Editing an antibody Fv against Cmr5

The target is the CRISPR type III-B/RAMP module-associated protein Cmr5 from Ignavibacteria: MNKKVNQQIPKALEAIKTSKMANDDNIVDKEFKGYIASMGASIIQSGLIATLAFYSNEQSQAKKRLNLLRAIMLLIDSTSDKELLNYVLSNTNNGTNKIEIDKFEKNISTSLVALKLALRTFKQKEL

The starting Fv, with VH and VL each numbered sequentially, was: VH: EVQLQESGAELVRPGTSVKMSCKAAGYDFAYHYIGWVKQRPGHGLEWIGDIYPGSGDANYNEKFKGKATLTADTSSSTAYMQLSSLTSEDSALYYCARARWAIKEVLAYWGQGTLVTVSA VL: DIVMTQSPASLSASVGETVTITCRASENVDFFLTWYQQKQGKSPQLLVYNAKTLFEGVPSRFSGSGSGTQFSLKINSLQPEDFGSYYCQHYHSEPYTFGTGTKLEIK

Modelled complex:
């Protein structure tokens, strides 16, 4: 287990509540494990910007995926008011700064693992 | 710059309905929650509900279910609230406010308010 | 509904003083608490969220503290522009209720 992941777990617990991935009774839908895995795979296969663009364009039934993006934003920069894709674009010269893109990929991948681990502490709900 | 411009004051009769608007500018309207808050003169603030404009999904304070209806039109960047079956207790100042993106319950940018007066 | 009770209901203080406003929740709200300032005839303005985090542009003389059921807003070195009403609001669960309010009057 990565030391950076362990350091993020307390913030990930808060982010799950604050983003409303967990409901008022601290219950999470089992779908979030799948959403985390799918996003992680897409970052590897298609890159960060393409993955965030895909997740940011989700229609009304993708509201749960948006809550995952909100939780990631809280882990990356809890003081920012920017939507996650726009945050990344504005800090990477619209995705052309490869050094900054690589930093974001690493940070967001760490956040996804921390969220996956933190989810284990919540009661799960079937679809 | 985030701006929310609410519709003008309303003088209405009991038993009627009123629909007020909240026009947004300076941000991507579809992706930020809009909350609605009631304030009566000399009283505190009450959370009415919120709406996610991109999906049209609304959440309501149970006290306002059946009283308030929240809608949004992303093509005009405008959120709406309709109040039905008006009584004197509905006389109040009504605010719309845009939440922070990652924390939908935290209302960061407020409109100027719409004054509703219910009078026989 | 979670009831949010503020004290004092009103308070008078002089410029330069330090004041503390309290907010009590009837149930645990963790850290999910905001503070708003409303000057006379104006819309509310966000001061603090997550109990302790200052919103962008808010002077550092403001600070929030507390968790669970007991919260405070402290204003160090009170300025004339701090006159107005202050409201807490929890957002732990729906409905997101506001506190009863505290009116701060400058002597």
């Amino acid at each position: 287990m990565n030391k950076k992941v362990n350091q993020q777990i307390p913030k990930a617990l808060e982010a799950i509540k604050t983003s409303k991935m967990a409901n008022d009774d601290n219950i999470v839908d089992k779908e979030f494990k799948g959403y985390i895995a799918s996003m992680g795979a897409s970052i590897i296969q298609s890159g960060l910007i393409a993955t965030l663009a895909f997740y940011s364009n989700e229609q009304s039934q993708a509201k749960k995926r948006l809550n995952l993006l909100r939780a990631i934003m809280l882990l990356i920069d809890s003081t920012s008011d920017k939507e996650l894709l726009n945050y990344v674009l504005s800090n990477t010269n619209n995705g052309t700064n490869k050094i900054e893109i690589d930093k974001f990929e690493k940070n967001i991948s760490t956040s996804l693992v921390a969220l996956k681990l933190a989810l284990r502490t919540f009661k799960q709900k079937e679809l | 710059e985030v701006q929310l411009q609410e519709s003008g004051a309303e003088l209405v009769r009991p038993g009627t309905s009123v629909k007020m608007s909240c026009k947004a500018a300076g941000y991507d309207f579809a992706y930020h929650y809009i909350g609605w808050v009631k304030q009566r003169p000399g009283h505190g603030l009450e959370w009415i509900g919120d709406i996610y404009p991109g999906s049209g999904d609304a959440n309501y304070n149970e006290k306002f279910k059946g009283k308030a209806t929240l809608t949004a039109d992303t093509s005009s960047s405008t959120a709406y609230m309709q109040l039905s079956s008006l009584t004197s207790e509905d006389s109040a100042l009504y605010y719309c406010a845009r939440a922070r993106w990652a924390i939908k319950e935290v209302l960061a940018y407020w409109g100027q308010g719409t004054l509703v007066t219910v009078s026989a | 509904d979670i009831v949010m009770t503020q004290s004092p209901a009103s308070l008078s203080a002089s410029v330069g003083e330090t004041v503390t406003i309290t907010c009590r929740a009837s149930e645990n709200v963790d850290f999910f608490l905001t503070w708003y300032q409303q000057k006379q005839g104006k819309s509310p303005q966000l001061l603090v969220y997550n109990a302790k985090t200052l919103f962008e542009g808010v002077p550092s003389r403001f600070s929030g503290s507390g968790s669970g059921t007991q919260f405070s807003l402290k204003i160090n070195s009170l300025q004339p522009e701090d006159f107005g009403s202050y409201y807490c609001q929890h957002y732990h669960s729906e409905p997101y209720t506001f506190g009863t309010g505290t009116k701060l009057e400058i002597k």

All the structures here, and every gain, loss or lack of change in binding, were computed rather than measured.

The first trial, VH Ile103Arg, greatly reduced predicted binding. Ile103, in CDR-H3, had rested against the target's Thr18 and Leu74, and with arginine there the complex could no longer be modelled with confidence. A long, charged side chain probably suits this largely nonpolar spot poorly, especially with the target's Lys17, Lys20 and Arg70 nearby. The starting design was kept.

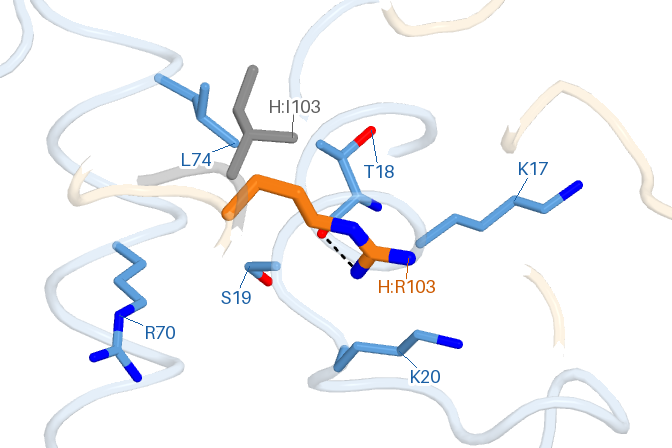
VH Ile103Arg near the target's Thr18, Lys20 and Leu74, with the old side chain gray, the new one orange and target residues blue. Dashes in these pictures mark polar contacts in a single prediction; the description keeps to bonds found in a majority of the models.

Next came VL Thr53Trp + Phe55Ala, and predicted binding improved. Neither CDR-L2 residue had made steady contact before. Trp53 now lay across the target's Lys11, Glu14, Leu74 and Ser78 and hydrogen-bonded to Glu14, while Ala55 only grazed the target's Thr79. VL Tyr49 also settled against Leu74 and Ser78, and VL Asn50 gained a hydrogen bond to the target's Thr18, although some packing was lost elsewhere, including that of VH Tyr52 on the target's Leu66. The broad indole ring covering more surface is an appealing explanation, but the smaller residue at 55 may have helped the loop approach. Both edits were carried forward.

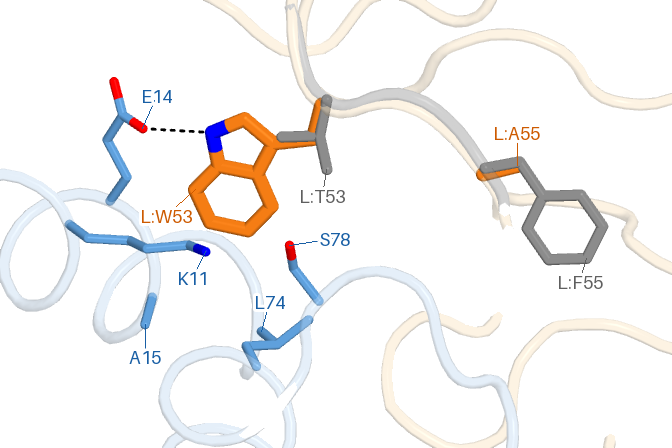
VL Thr53Trp + Phe55Ala by the target's Lys11, Glu14, Leu74 and Ser78, with the old binder laid onto the new pose.

With VH Trp101Ser + VL Trp53Ile, predicted binding fell far below that of the best design so far. VH Trp101, in CDR-H3, had packed against the target's Leu69, Arg70, Met73, Lys82, Glu83 and Leu84, and VL Trp53 had covered the patch around Glu14 and Leu74. Without them no reliable pose emerged. Serine and isoleucine offer much less surface than tryptophan, which probably mattered, though the cost cannot be divided between the two sites.

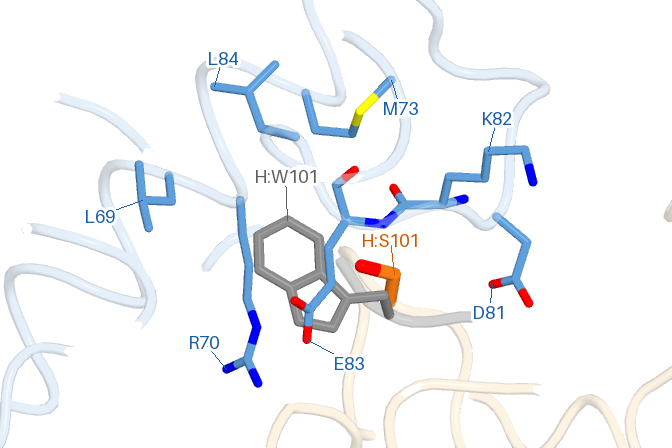
VH Trp101Ser among the target's Leu69, Arg70, Met73 and Asp81 to Leu84.

VH His32Phe + Arg100Asp reduced predicted binding by a wide margin. Arg100, in CDR-H3, had hydrogen-bonded to the backbone of the target's Ser78, Thr79 and Ser80. Aspartate, short and unable to donate such bonds, kept only the packing on the target's Asp81. In CDR-H1, His32 had leaned on the target's Glu83, whereas phenylalanine merely brushed Asp81 and Glu83. VL Trp53 also lost its hold on the target's Glu14. The missing backbone bonds looked the likelier cause, but this trial alone could not establish that.

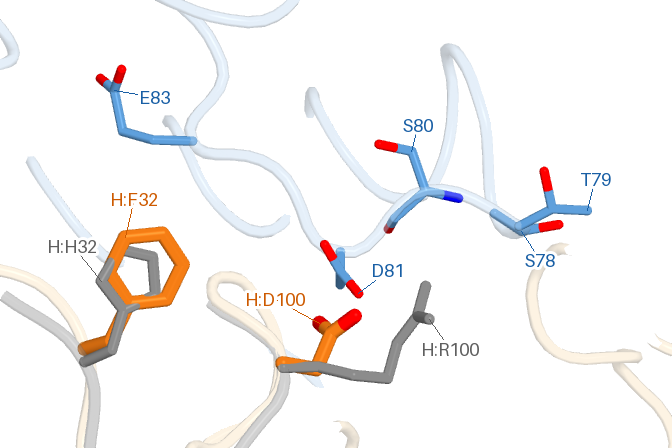
VH His32Phe + Arg100Asp beside the target's Ser78 to Asp81 and Glu83.

The combination VH His32Tyr + VL His92Lys improved predicted binding. Tyr32 hydrogen-bonded to the backbone of the target's Glu83, where histidine had only packed, presumably using the hydroxyl that phenylalanine lacks. In CDR-L3, His92 had made no steady contact, and lysine made just a glancing one with the target's Asp24. Elsewhere, VH Trp101 gained a main-chain hydrogen bond with the target's Asp81, and VL Glu56 no longer sat close to that like charge. The tyrosine made the clearer new interaction, but the lysine may also have suited this acidic surface. The pair became part of the best design so far.

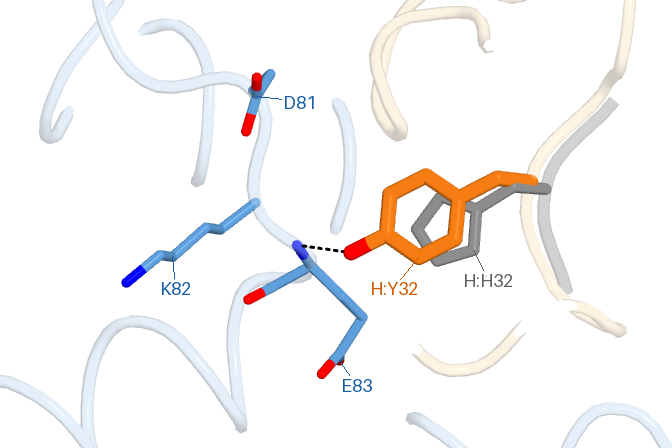
VH His32Tyr next to the target's Asp81, Lys82 and Glu83.

The following trial made VH Arg100Asp on its own, and predicted binding dropped sharply, leaving no dependable model of the complex. This edit was therefore damaging even without Phe32. Arginine can offer hydrogen bonds to the backbone carbonyls of the target's Ser78 to Ser80 while complementing the charge of Asp81. Aspartate probably fails on both counts, removing the donors and setting one carboxylate beside another.

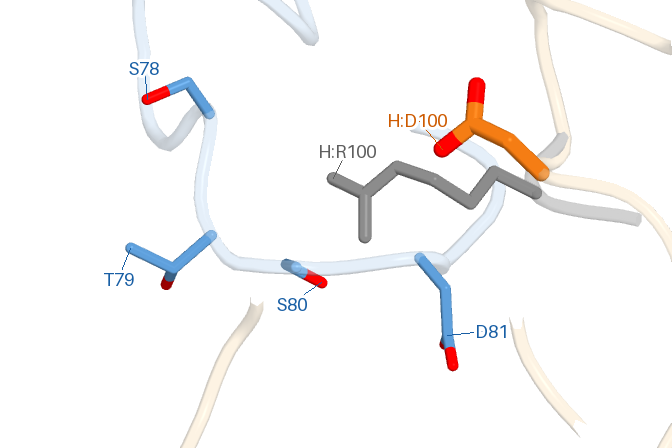
VH Arg100Asp at the target's Ser78 to Asp81, with the variant laid onto the earlier design's pose.

For VH Tyr31Asp + VL Phe31Tyr, predicted binding was much reduced. VH Tyr31, in CDR-H1, had packed on the target's Glu58; aspartate made no lasting contact, and VH Tyr52 lost its packing on Glu58 too. In CDR-L1, the new tyrosine preserved the phenylalanine's packing on the target's Glu14 and Lys17 and added a hydrogen bond to the Glu14 backbone. An extra negative charge near the target's acidic residues may have been unwelcome, but the contacts do not fully account for so large a fall.

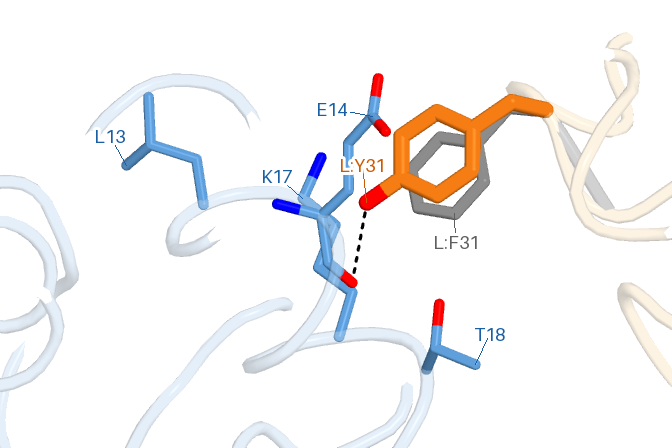
VL Phe31Tyr against the target's Glu14, Lys17 and Thr18.

VH Tyr52Thr + VL Phe32Gln led to a large reduction in predicted binding. Tyr52, in CDR-H2, had both packed on and hydrogen-bonded to the target's Glu58, which the shorter threonine did not reach. Phe32, in CDR-L1, had lain against the target's Lys17, while glutamine only skimmed Lys17, Thr18 and Lys20. VL Phe31 lost its packing on Lys17 as well. New hydrogen bonds from VL Asn50 and Lys92 did not compensate. Aromatic rings pack well along the carbon chains of lysine and glutamate, and giving up two of them probably loosened both sides of the interface.

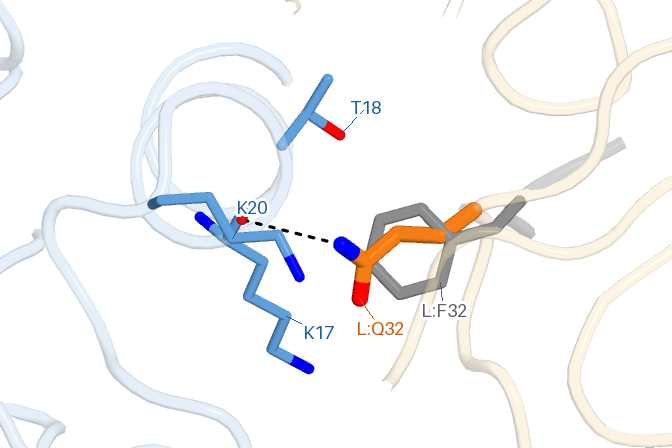
VL Phe32Gln near the target's Lys17, Thr18 and Lys20.

After VL Asn50Gln + Glu56Tyr, predicted binding was reduced. Both positions lie in CDR-L2. Glutamine kept the asparagine's hydrogen bond to the target's Thr18, but Tyr56 lost the packing and main-chain hydrogen bond that Glu56 had made with the target's Thr79. The pose also shifted: VH Tyr31 and Tyr52 left the target's Glu58, while VH Tyr33 met Arg70 and Tyr52 met Leu66. Either the longer amide or the bulky ring could have prompted that movement.

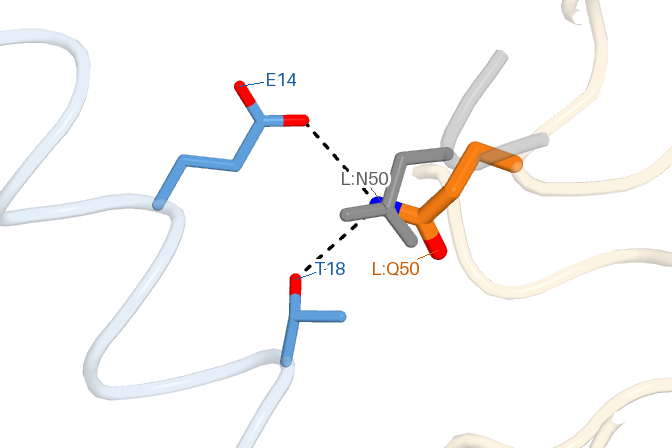
VL Asn50Gln beside the target's Glu14 and Thr18.

The edits VH Arg100Leu + VL Asn50His reduced predicted binding severely. Leucine still packed on the target's Asp81 but could not bond to the backbone of Ser78 to Ser80. His50 traded the hydrogen bond to the target's Thr18 for bonding and packing with Glu14. VH Tyr52 also lost the target's Glu58, and VH Trp101 its main-chain bond with Asp81. The histidine may share the blame, but taken with the aspartate trials this suggests that position 100 needs arginine's reach and donors, beyond simply avoiding a negative charge.

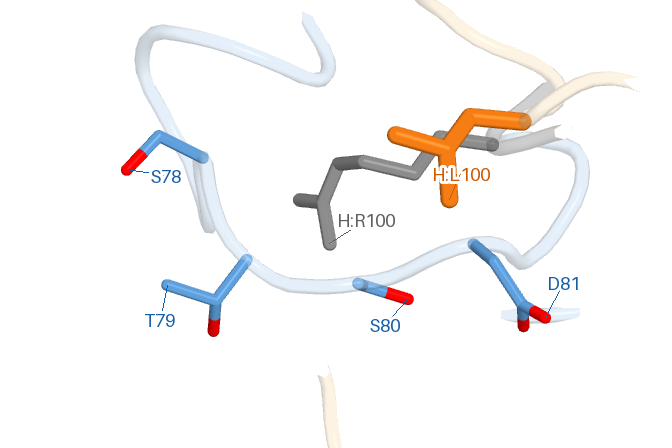
VH Arg100Leu alongside the target's Ser78, Thr79, Ser80 and Asp81.

The single edit VH Ile103Val improved predicted binding. Valine packed on the target's Thr18 and Leu74 just as isoleucine had, so the contacts do not explain the gain. Perhaps a branched hydrophobic side chain with one carbon fewer fits the space more comfortably, which would agree with the poor result for arginine. Val103 was carried forward.

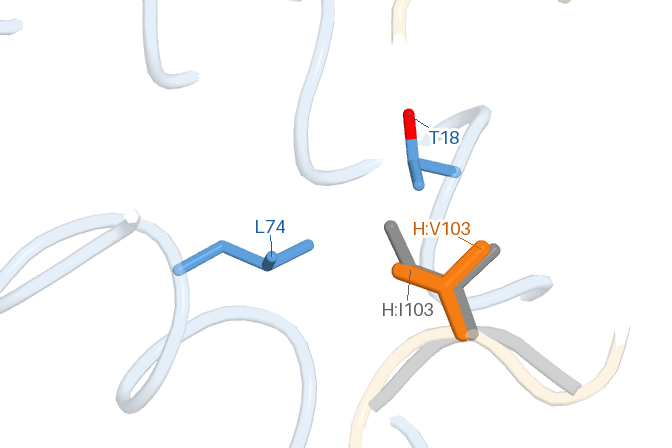
VH Ile103Val with the target's Thr18 and Leu74.

When VH Tyr32Lys + Trp101Glu was tried, predicted binding came out far lower. Lys32 replaced the hydrogen bond to the backbone of the target's Glu83 with a salt bridge to that residue, and Glu101 formed another with the target's Arg70. However, the tryptophan's packing on Leu69, Met73, Lys82 and Leu84 disappeared, and Glu101 sat close to the like charge of Glu83. VH Arg100 also lost its bond to the target's Thr79. Surface salt bridges were probably a poor exchange for burying a large ring among nonpolar side chains.

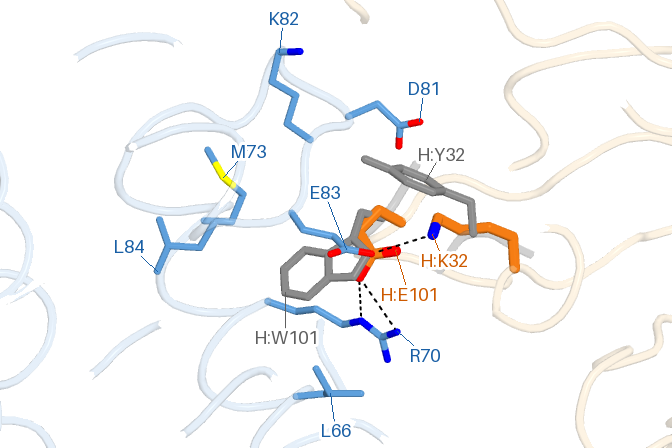
VH Tyr32Lys + Trp101Glu among the target's Arg70, Met73, Asp81, Glu83 and Leu84.

VH Tyr31Gln + VL Glu56Leu left predicted binding essentially unchanged. Gln31 gave up the tyrosine's packing on the target's Glu58 and only just reached Glu83. Leu56 kept both the packing and the main-chain hydrogen bond with the target's Thr79, so those did not require glutamate. Unless the edits offset each other, the ring at VH 31 was dispensable, and its loss alone would not explain the earlier result with aspartate. Neither edit was adopted.

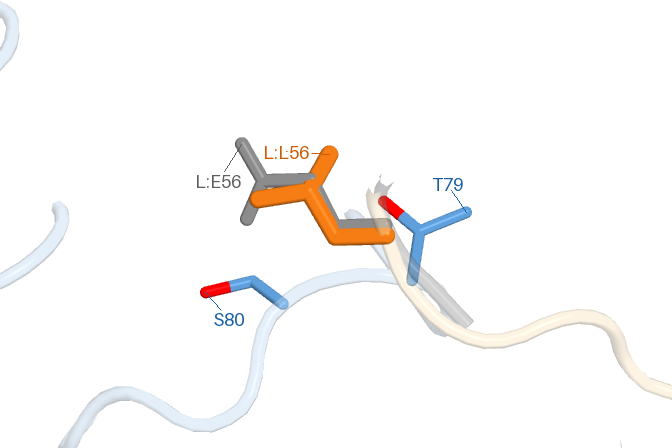
VL Glu56Leu next to the target's Thr79 and Ser80.

By itself, VL Phe31Asn reduced predicted binding. Phenylalanine had spanned the target's Glu14 and Lys17, whereas asparagine had only a faint contact with Glu14. VL Phe32 gained packing on the target's Thr18 and VL Asn50 a hydrogen bond to Glu14, but these were not enough. A small amide probably cannot cover this helix face as a ring does.

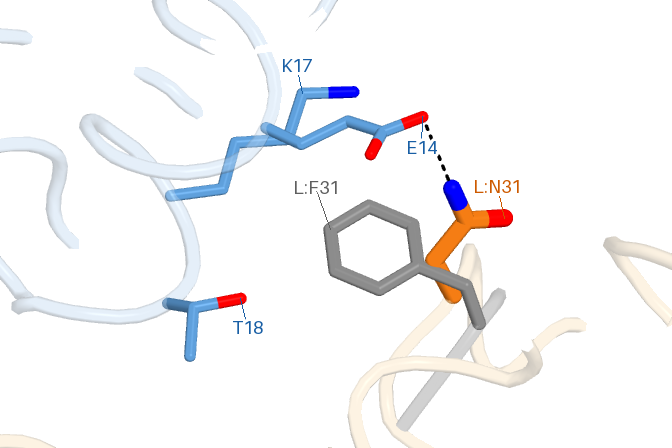
VL Phe31Asn facing the target's Glu14, Lys17 and Thr18.

With VH Val103Thr + VL Tyr49Thr, predicted binding was strongly reduced. Thr103, shaped like valine but polar, stayed on the target's Thr18 and lost Leu74. Tyr49, a framework residue, had packed on the target's Leu74 and Ser78 and bonded to the Ser78 backbone, and threonine kept none of this. VH Arg100 also lost its bond to the target's Thr79. Both edits took nonpolar cover away from Leu74, a plausible shared cause, and neither was kept.

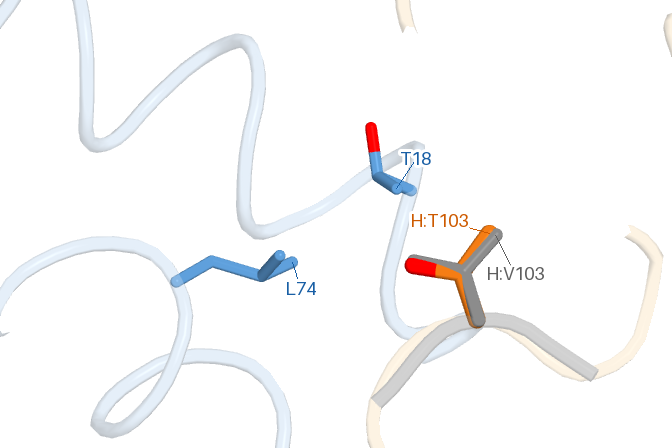
VH Val103Thr by the target's Thr18 and Leu74.

The best design overall carried VH His32Tyr + Ile103Val and VL Thr53Trp + Phe55Ala + His92Lys. Its interface was confidently modelled, and its predicted binding was greatly improved over the start. Its sequence was: VH: EVQLQESGAELVRPGTSVKMSCKAAGYDFAYYYIGWVKQRPGHGLEWIGDIYPGSGDANYNEKFKGKATLTADTSSSTAYMQLSSLTSEDSALYYCARARWAVKEVLAYWGQGTLVTVSA VL: DIVMTQSPASLSASVGETVTITCRASENVDFFLTWYQQKQGKSPQLLVYNAKWLAEGVPSRFSGSGSGTQFSLKINSLQPEDFGSYYCQHYKSEPYTFGTGTKLEIK

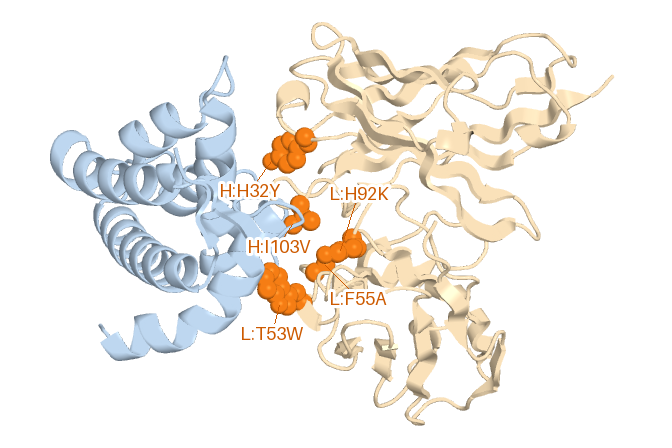
The whole final complex, with the target pale blue, the binder pale orange and the side chains that differ from the start shown as orange spheres.

For this surface of Cmr5, the predictions favor a binder built around CDR-H3. They call for arginine at VH 100 to bond to the target's Ser78 to Ser80 backbone, tryptophan at VH 101 against the target's Leu69, Met73 and Leu84, and a compact hydrophobic residue, preferably valine, at VH 103 against Thr18 and Leu74. Around that core they favor aromatic rings: VL Tyr49 and Trp53 over the target's Leu74 and Ser78, VL Phe31 and Phe32 along its Glu14 and Lys17 helix, VH Tyr52 at its Glu58 and VH Tyr32 at its Glu83 backbone. Of these rings, only VL Phe31 was tested alone. Salt bridges accompanied this packing in the final model, including VH Arg98 with the target's Asp81 and VL Asp30 with its Lys17, while VH 31 and VL 56 appeared to tolerate some substitutions.

The predictions argue against acidic side chains near the target's Asp81 and Glu83, against charged or polar ones at VH 103, and against trading well-packed rings for small or polar residues, even when a new hydrogen bond or salt bridge results.